# Designing a minibinder against YjcQ

The target is the YjcQ protein from Streptococcus salivarius.

Target sequence: MAKDDYFVILYEIMKYLYSCLKQGKNVEVDQLTAEYFEIPERYWKYIMYNLINDGYVTGAFARKTKSGIAIIDLDSIQITPQGIQYYFDNNFLQSEDSVDPLLINKIKEVFKWK

Starting binder: MSMLEMLRRMKKALKSMMENGASKREIKNLFHFHAEIFNEFLPEYLKTPETEENRRALRLFHEIDRLFNEAARQV

The predicted pose of the binder on its target:
């Protein structure tokens, strides 16, 4: 998976937040920005909106405004118990072990994907 | 094929796999295909003005994401 894939970025955010929780460390916002992940701001806001609204993080808020999505109180962000579970489940799904190109090609044929 | 249509088909396939007792390997390989497709559509989708279709696609994406995590636990 590419380093800018949606699930990769999401996983890295969750990994960092879980690490902060376990170590009792304050979150460094500079490690959570669109700039840090080298992705467009609109894409980063979409990811953060999903994390907040699915209940995987707390302390930060996402608001739809006239000018787009605003992320509020990012420095107060914490991973939730649901977020921890999602992080561990997603670690399995993202793993490249047992990924089979022949099986993926068969799936693509079923979906008529070119 | 639109992202919304692709996500509808993905949900149907995933639910069928879960009902038929698909292996963790099969679930993972479907997830990698899902991730590939989603990452191909998403940048273009985000460039367009927000629409009712975009909101429906987002809700469906979250539903599928929850189903994948449930399937990973072999529920």
């Amino acid at each position: 998976m590419a380093k800018d894939d949606y699930f990769v970025i999401l996983y890295e955010i969750m990994k960092y937040l879980y690490s902060c929780l376990k170590q009792g460390k304050n979150v460094e916002v500079d490690q959570l920005t669109a700039e840090y992940f080298e992705i467009p701001e609109r894409y980063w806001k979409y990811i953060m909106y999903n994390l907040i609204n699915d209940g995987y993080v707390t302390g930060a808020f996402a608001r739809k405004t006239k000018s787009g999505i605003a992320i509020i109180d990012l420095d107060s962000i914490q991973i939730t118990p649901q977020g921890i579970q999602y992080y561990f489940d997603n670690n399995f799904l993202q793993s490249e072990d047992s990924v089979d190109p022949l099986l993926i090609n068969k799936i693509k044929e079923v979906f008529k994907w070119k | 094929m639109s992202m919304l249509e692709m996500l509808r088909r993905m949900k149907k396939a995933l639910k069928s796999m879960m009902e038929n007792g698909a292996s963790k390997r099969e679930i993972k390989n479907l997830f990698h295909f899902h991730a590939e497709i989603f990452n191909e559509f998403l940048p273009e989708y985000l460039k367009t003005p927000e629409t009712e279709e975009n909101r429906r696609a987002l809700r469906l994406f979250h539903e599928i994401d929850r189903l994948f995590n449930e399937a990973a636990r072999q529920v």

All structures here are predicted, and every outcome comes from scoring their interfaces rather than from measurement.

## 1. What does Asn39Leu do?

Predicted binding is greatly reduced, so the starting design remains the template, meaning the best design so far. In the binder's second helix, Asn39 rests against target Asp5 and hydrogen-bonds to the backbone of target Tyr6. Leucine's side chain cannot form that bond, which may be why the variant cannot be placed reliably.

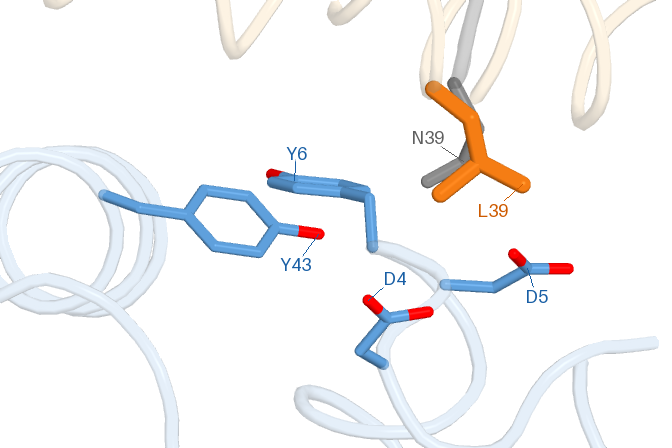
Asn39Leu is overlaid on the template's pose, with the old side chain gray, the new one orange, and target Asp4, Asp5, Tyr6 and Tyr43 blue. These views use one predicted model apiece and draw its polar contacts as dashes; some don't hold up in repeat predictions, and the text doesn't count them.

## 2. How does Met6Arg fare?

This variant is expected to be a weaker binder. Met6, in the first helix, lies against target Phe111 and Trp113, while arginine keeps only Trp113. A charged group probably suits this aromatic patch less well, although binder Arg66 gains a salt bridge to target Asp54.

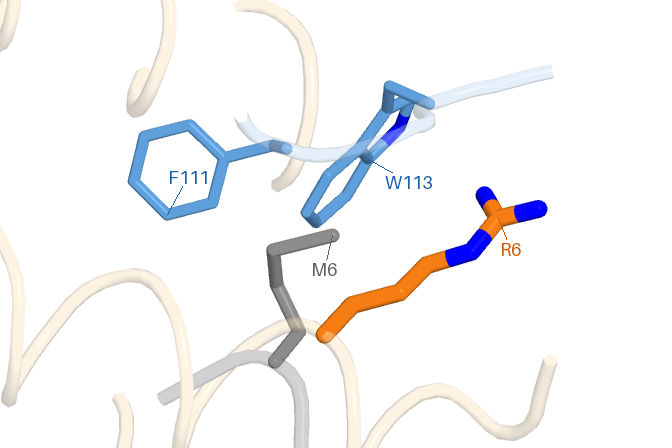
Met6Arg is shown beside target Phe111 and Trp113.

## 3. What follows from Ala13Phe?

Predicted binding is essentially unchanged, and the template stays. Either side chain at this first-helix position touches target Phe111. With the larger ring present, binder Leu30 loses its own contact with Phe111, so the mutation may simply trade one nonpolar contact for another.

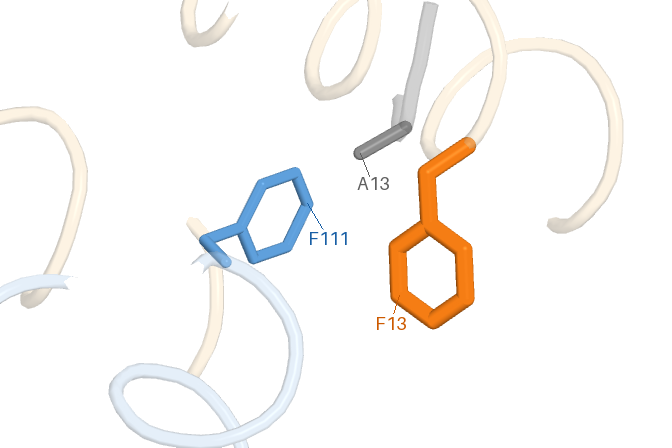
Ala13Phe is shown with target Phe111.

## 4. What happens with Ala35Gly?

The predicted effect is negative. Ala35, in the second helix, sits against target Phe7, which glycine hardly reaches. Removing the methyl group likely loosens the packing, and glycine's flexibility may also destabilize the helix.

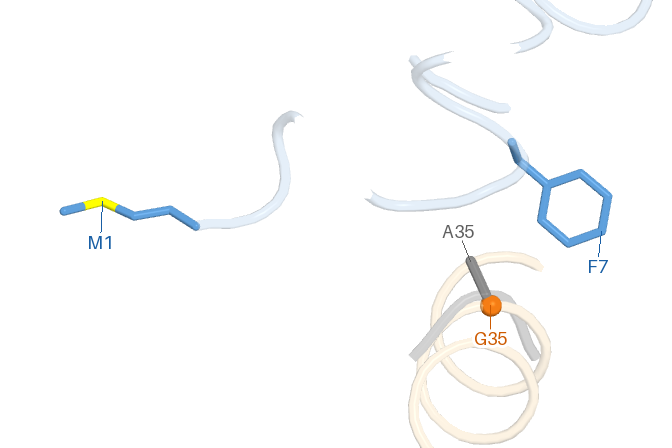
Ala35Gly appears near target Met1 and Phe7.

## 5. How does Asn29Ser + Leu46Phe compare?

The pair is about level with the template by the score and is not kept. Both positions lie in the second helix. Ser29 still touches target Leu103 but lacks asparagine's hydrogen bonds to the target backbone at Ser98 and Asp100. Phe46 retains leucine's contacts and adds packing against target Arg42. Loss and gain may cancel, but neither mutation is tested alone.

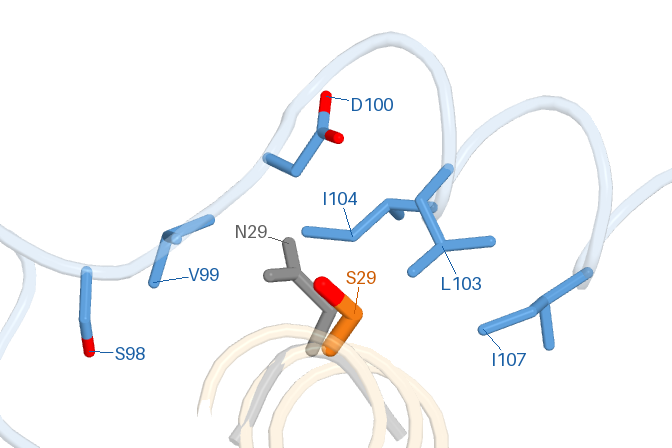
Asn29Ser is drawn with target residues including Ser98, Asp100, Leu103 and Ile104.

## 6. What does Met1Phe + His32Phe do?

Predicted binding is reduced. The binder's first residue only grazes target Phe111 in either form. In the second helix, Phe32 preserves histidine's packing but loses its hydrogen bonds to the target backbone at Leu93, Gln94 and Ser95. That loss is a plausible cause, though this step does not separate the mutations.

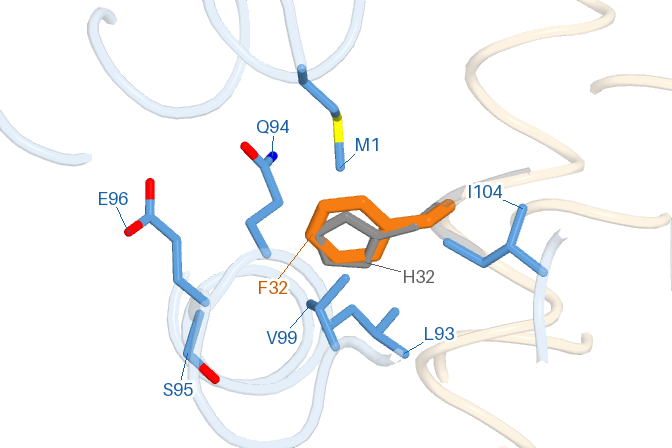
His32Phe appears among target residues including Leu93, Gln94, Ser95 and Val99.

## 7. What is the effect of Phe31Met?

The variant is far inferior by the score. From the second helix, Phe31 nestles among target Met1, Phe7, Leu93 and Gln94. With methionine, no dependable bound arrangement emerges, suggesting that this site needs a broad, rigid ring as well as hydrophobicity.

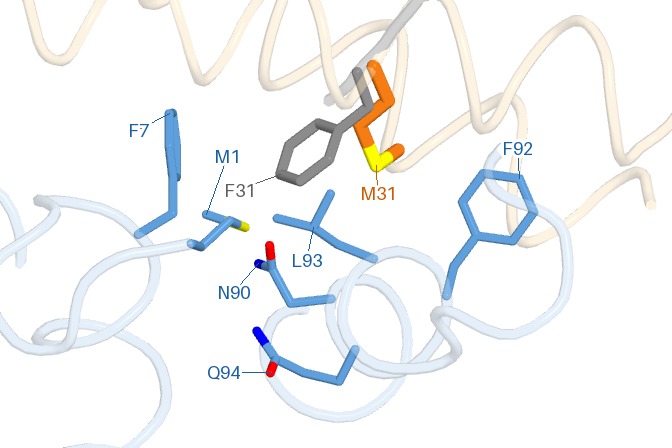
Phe31Met is shown with target residues including Met1, Phe7, Leu93 and Gln94.

## 8. How does Leu58Ala + Phe68Leu fare?

A weaker binder is expected. Both mutations shrink side chains in the third helix. Ala58 still touches target Tyr46 and adds a hydrogen bond to it through its own backbone, while Leu68 mostly loses phenylalanine's contact with target Leu93. Reduced nonpolar burial could explain the result, but each mutation's share is unknown.

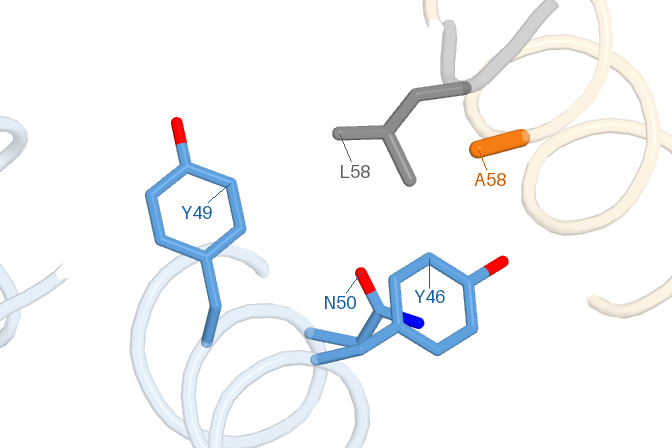
Leu58Ala is drawn beside target Tyr46, Tyr49 and Asn50.

## 9. What happens with His34Tyr?

The predicted effect is strongly negative. His34, in the second helix, leans on target Phe7, whereas the tyrosine variant has no trustworthy placement. The longer side chain might crowd the interface, but the contacts do not establish a cause.

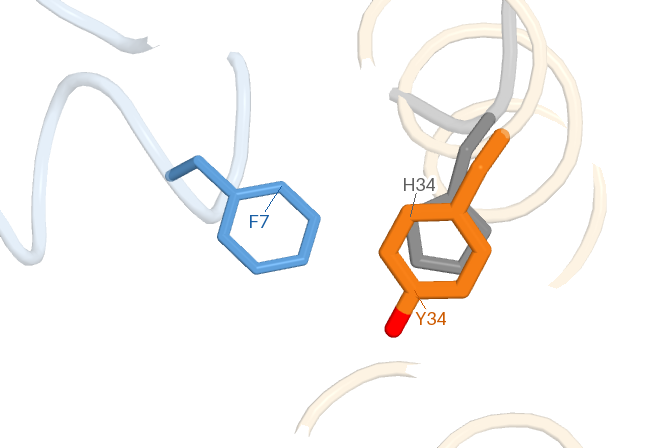
His34Tyr appears next to target Phe7.

## 10. What follows from Asn39Thr?

The design is inferior to the template by the score. Thr39 hydrogen-bonds to target Asp5 but gives up asparagine's bond to the backbone of target Tyr6. Its hydroxyl seems only a partial substitute for the longer amide.

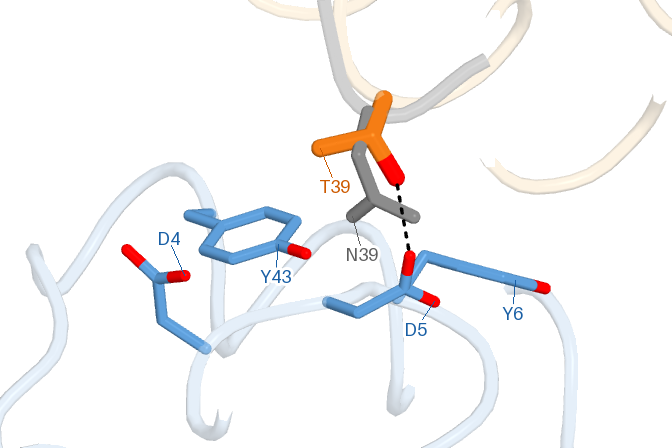
Asn39Thr is shown with target Asp4, Asp5, Tyr6 and Tyr43.

## 11. What does Leu30Met + Phe31Ile do?

Predicted binding is sharply reduced. In the template's second helix, Leu30 touches target Phe111 and Phe31 fills the site beside target Leu93. The variant's position is too uncertain to assign contacts. Losing the ring would fit step 7, although Leu30Met may contribute.

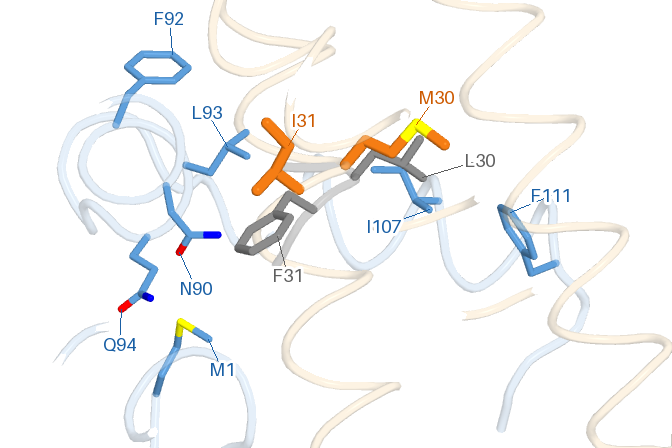
Leu30Met + Phe31Ile is overlaid on the template's pose, near target residues including Met1, Leu93, Gln94 and Phe111.

## 12. How does Glu40Asp compare?

The predicted effect is roughly neutral, leaving the template in place. Glu40, in the second helix, only brushes target Trp113, and the shorter aspartate makes no consistent target contact. Preserving the charge at such a peripheral position probably disturbs little.

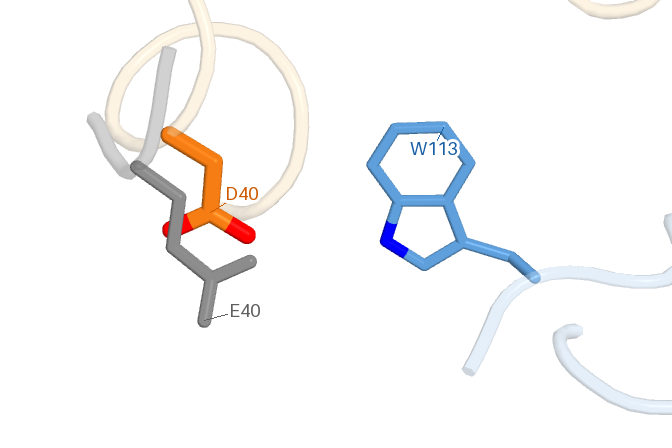
Glu40Asp is drawn near target Trp113.

## 13. What is the effect of His32Arg?

This variant is expected to be a much stronger binder and becomes the template. Arg32 keeps hydrogen bonds to the target backbone at Gln94 and Ser95, loses the one at Leu93, reaches target Ile104 and forms a salt bridge with target Glu96. Nearby, binder Lys28 gives up some contacts.

Arginine's length, charge and hydrogen-bond donors appear to suit this acidic target loop. The phenylalanine of step 6 offers it only packing.

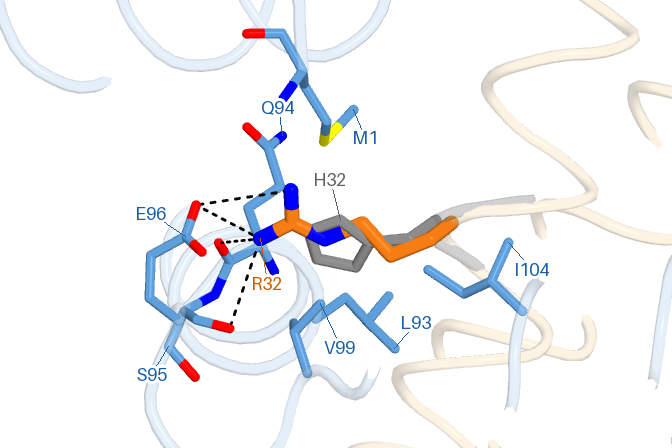
His32Arg appears among target residues including Gln94, Ser95, Glu96 and Ile104.

## 14. What happens with Asn39Ile?

Against the new template, predicted binding is greatly reduced. Asn39 here hydrogen-bonds to target Asp5 and the backbone of target Tyr6, while the isoleucine variant cannot be positioned with confidence. Isoleucine is branched like threonine but nonpolar like leucine, so its poorer showing points to missing polar contacts.

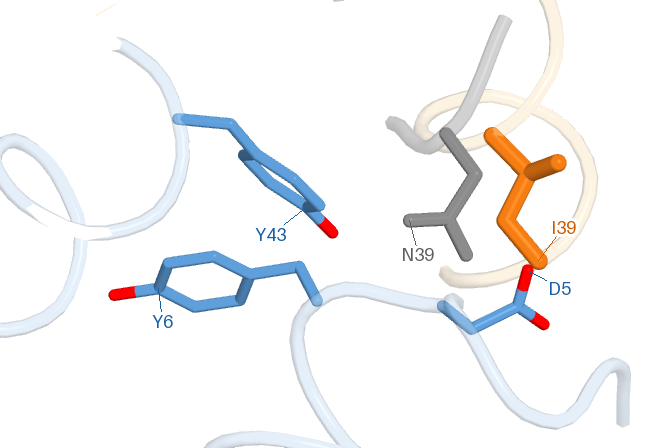
Asn39Ile is overlaid on the template's pose beside target Asp5, Tyr6 and Tyr43.

## 15. How does Lys28Arg + Ala35Ser fare?

Predicted binding is improved, and both second-helix mutations join the template. Arg28 keeps lysine's salt bridge to target Asp97, adds hydrogen bonds to the target backbone at Phe92 and Asp97, and lies against more of that stretch. Ser35 preserves the contact with target Phe7 that glycine largely loses, and adds a hydrogen bond to target Asp5. Either mutation, or both, could account for the gain.

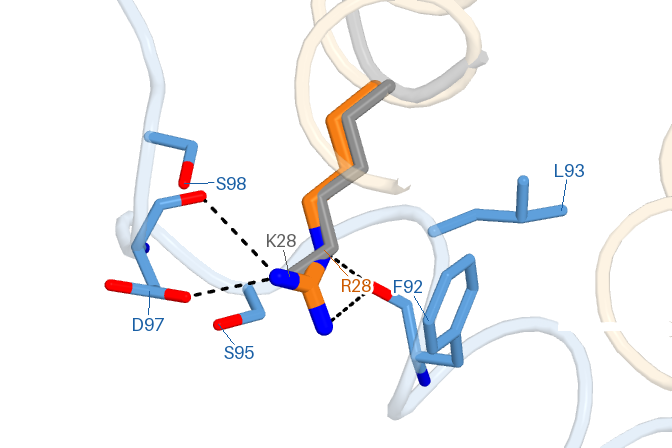
Lys28Arg is shown with target Phe92, Leu93, Ser95, Asp97 and Ser98.

## 16. What follows from Phe31Val?

A far weaker binder is expected, so the mutation is not kept. The variant yields no reliable complex. Valine is probably too small to span the site between target Phe7 and Leu93, and like methionine and isoleucine it lacks a flat ring.

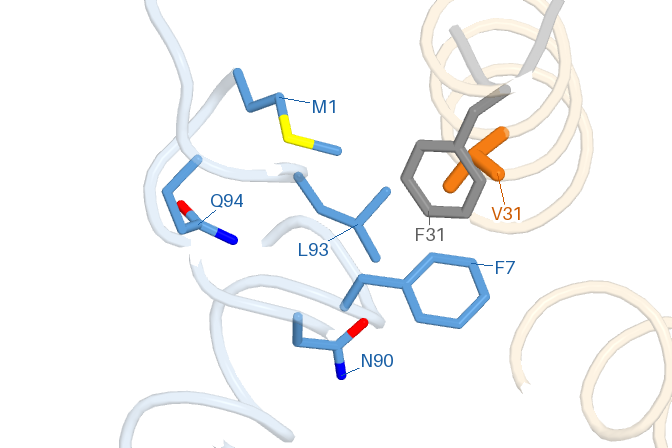
Phe31Val is drawn with target Met1, Phe7, Asn90, Leu93 and Gln94.

## The final design and its lessons

The best design comes from step 15 and carries Lys28Arg + His32Arg + Ala35Ser. It is far superior to the start by the score, and its interface is predicted with confidence.

Final binder: MSMLEMLRRMKKALKSMMENGASKREIRNLFRFHSEIFNEFLPEYLKTPETEENRRALRLFHEIDRLFNEAARQV

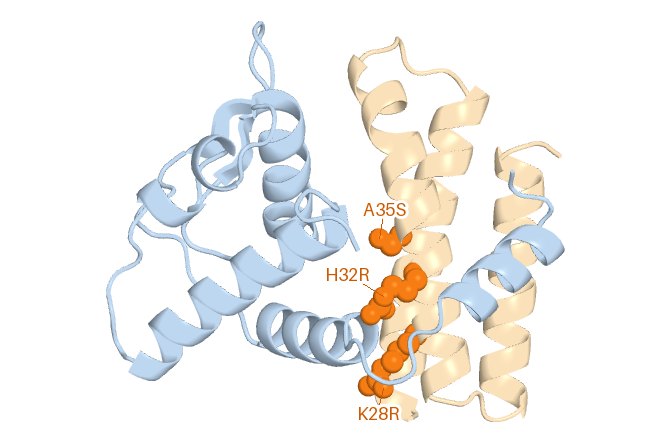
The final complex shows the target in pale blue and the binder in pale orange, with Lys28Arg, His32Arg and Ala35Ser as orange spheres.

The predictions favor a binder whose second helix carries the interface. Facing the target's acidic loop around Glu96 and Asp97, they favor long, positive hydrogen-bond donors, most clearly arginine at binder position 32. Its salt bridge to target Glu96 is absent from the final model, so backbone bonds and packing may matter more. Binder Arg28 and the small, polar Ser35 are supported only as a pair.

Around target Asp5, Tyr6 and Phe7, the predictions favor keeping the binder's aromatic Phe31, compact His34 and amide-bearing Asn39. Target Phe111 and Trp113 appear to prefer nonpolar partners, such as binder Met6 and the untested Phe33.

On the same computed evidence, the binder should avoid aliphatic replacements at positions 31 and 39, threonine at 39, tyrosine at 34, glycine at 35, arginine at 6, and shrinking 58 and 68 together.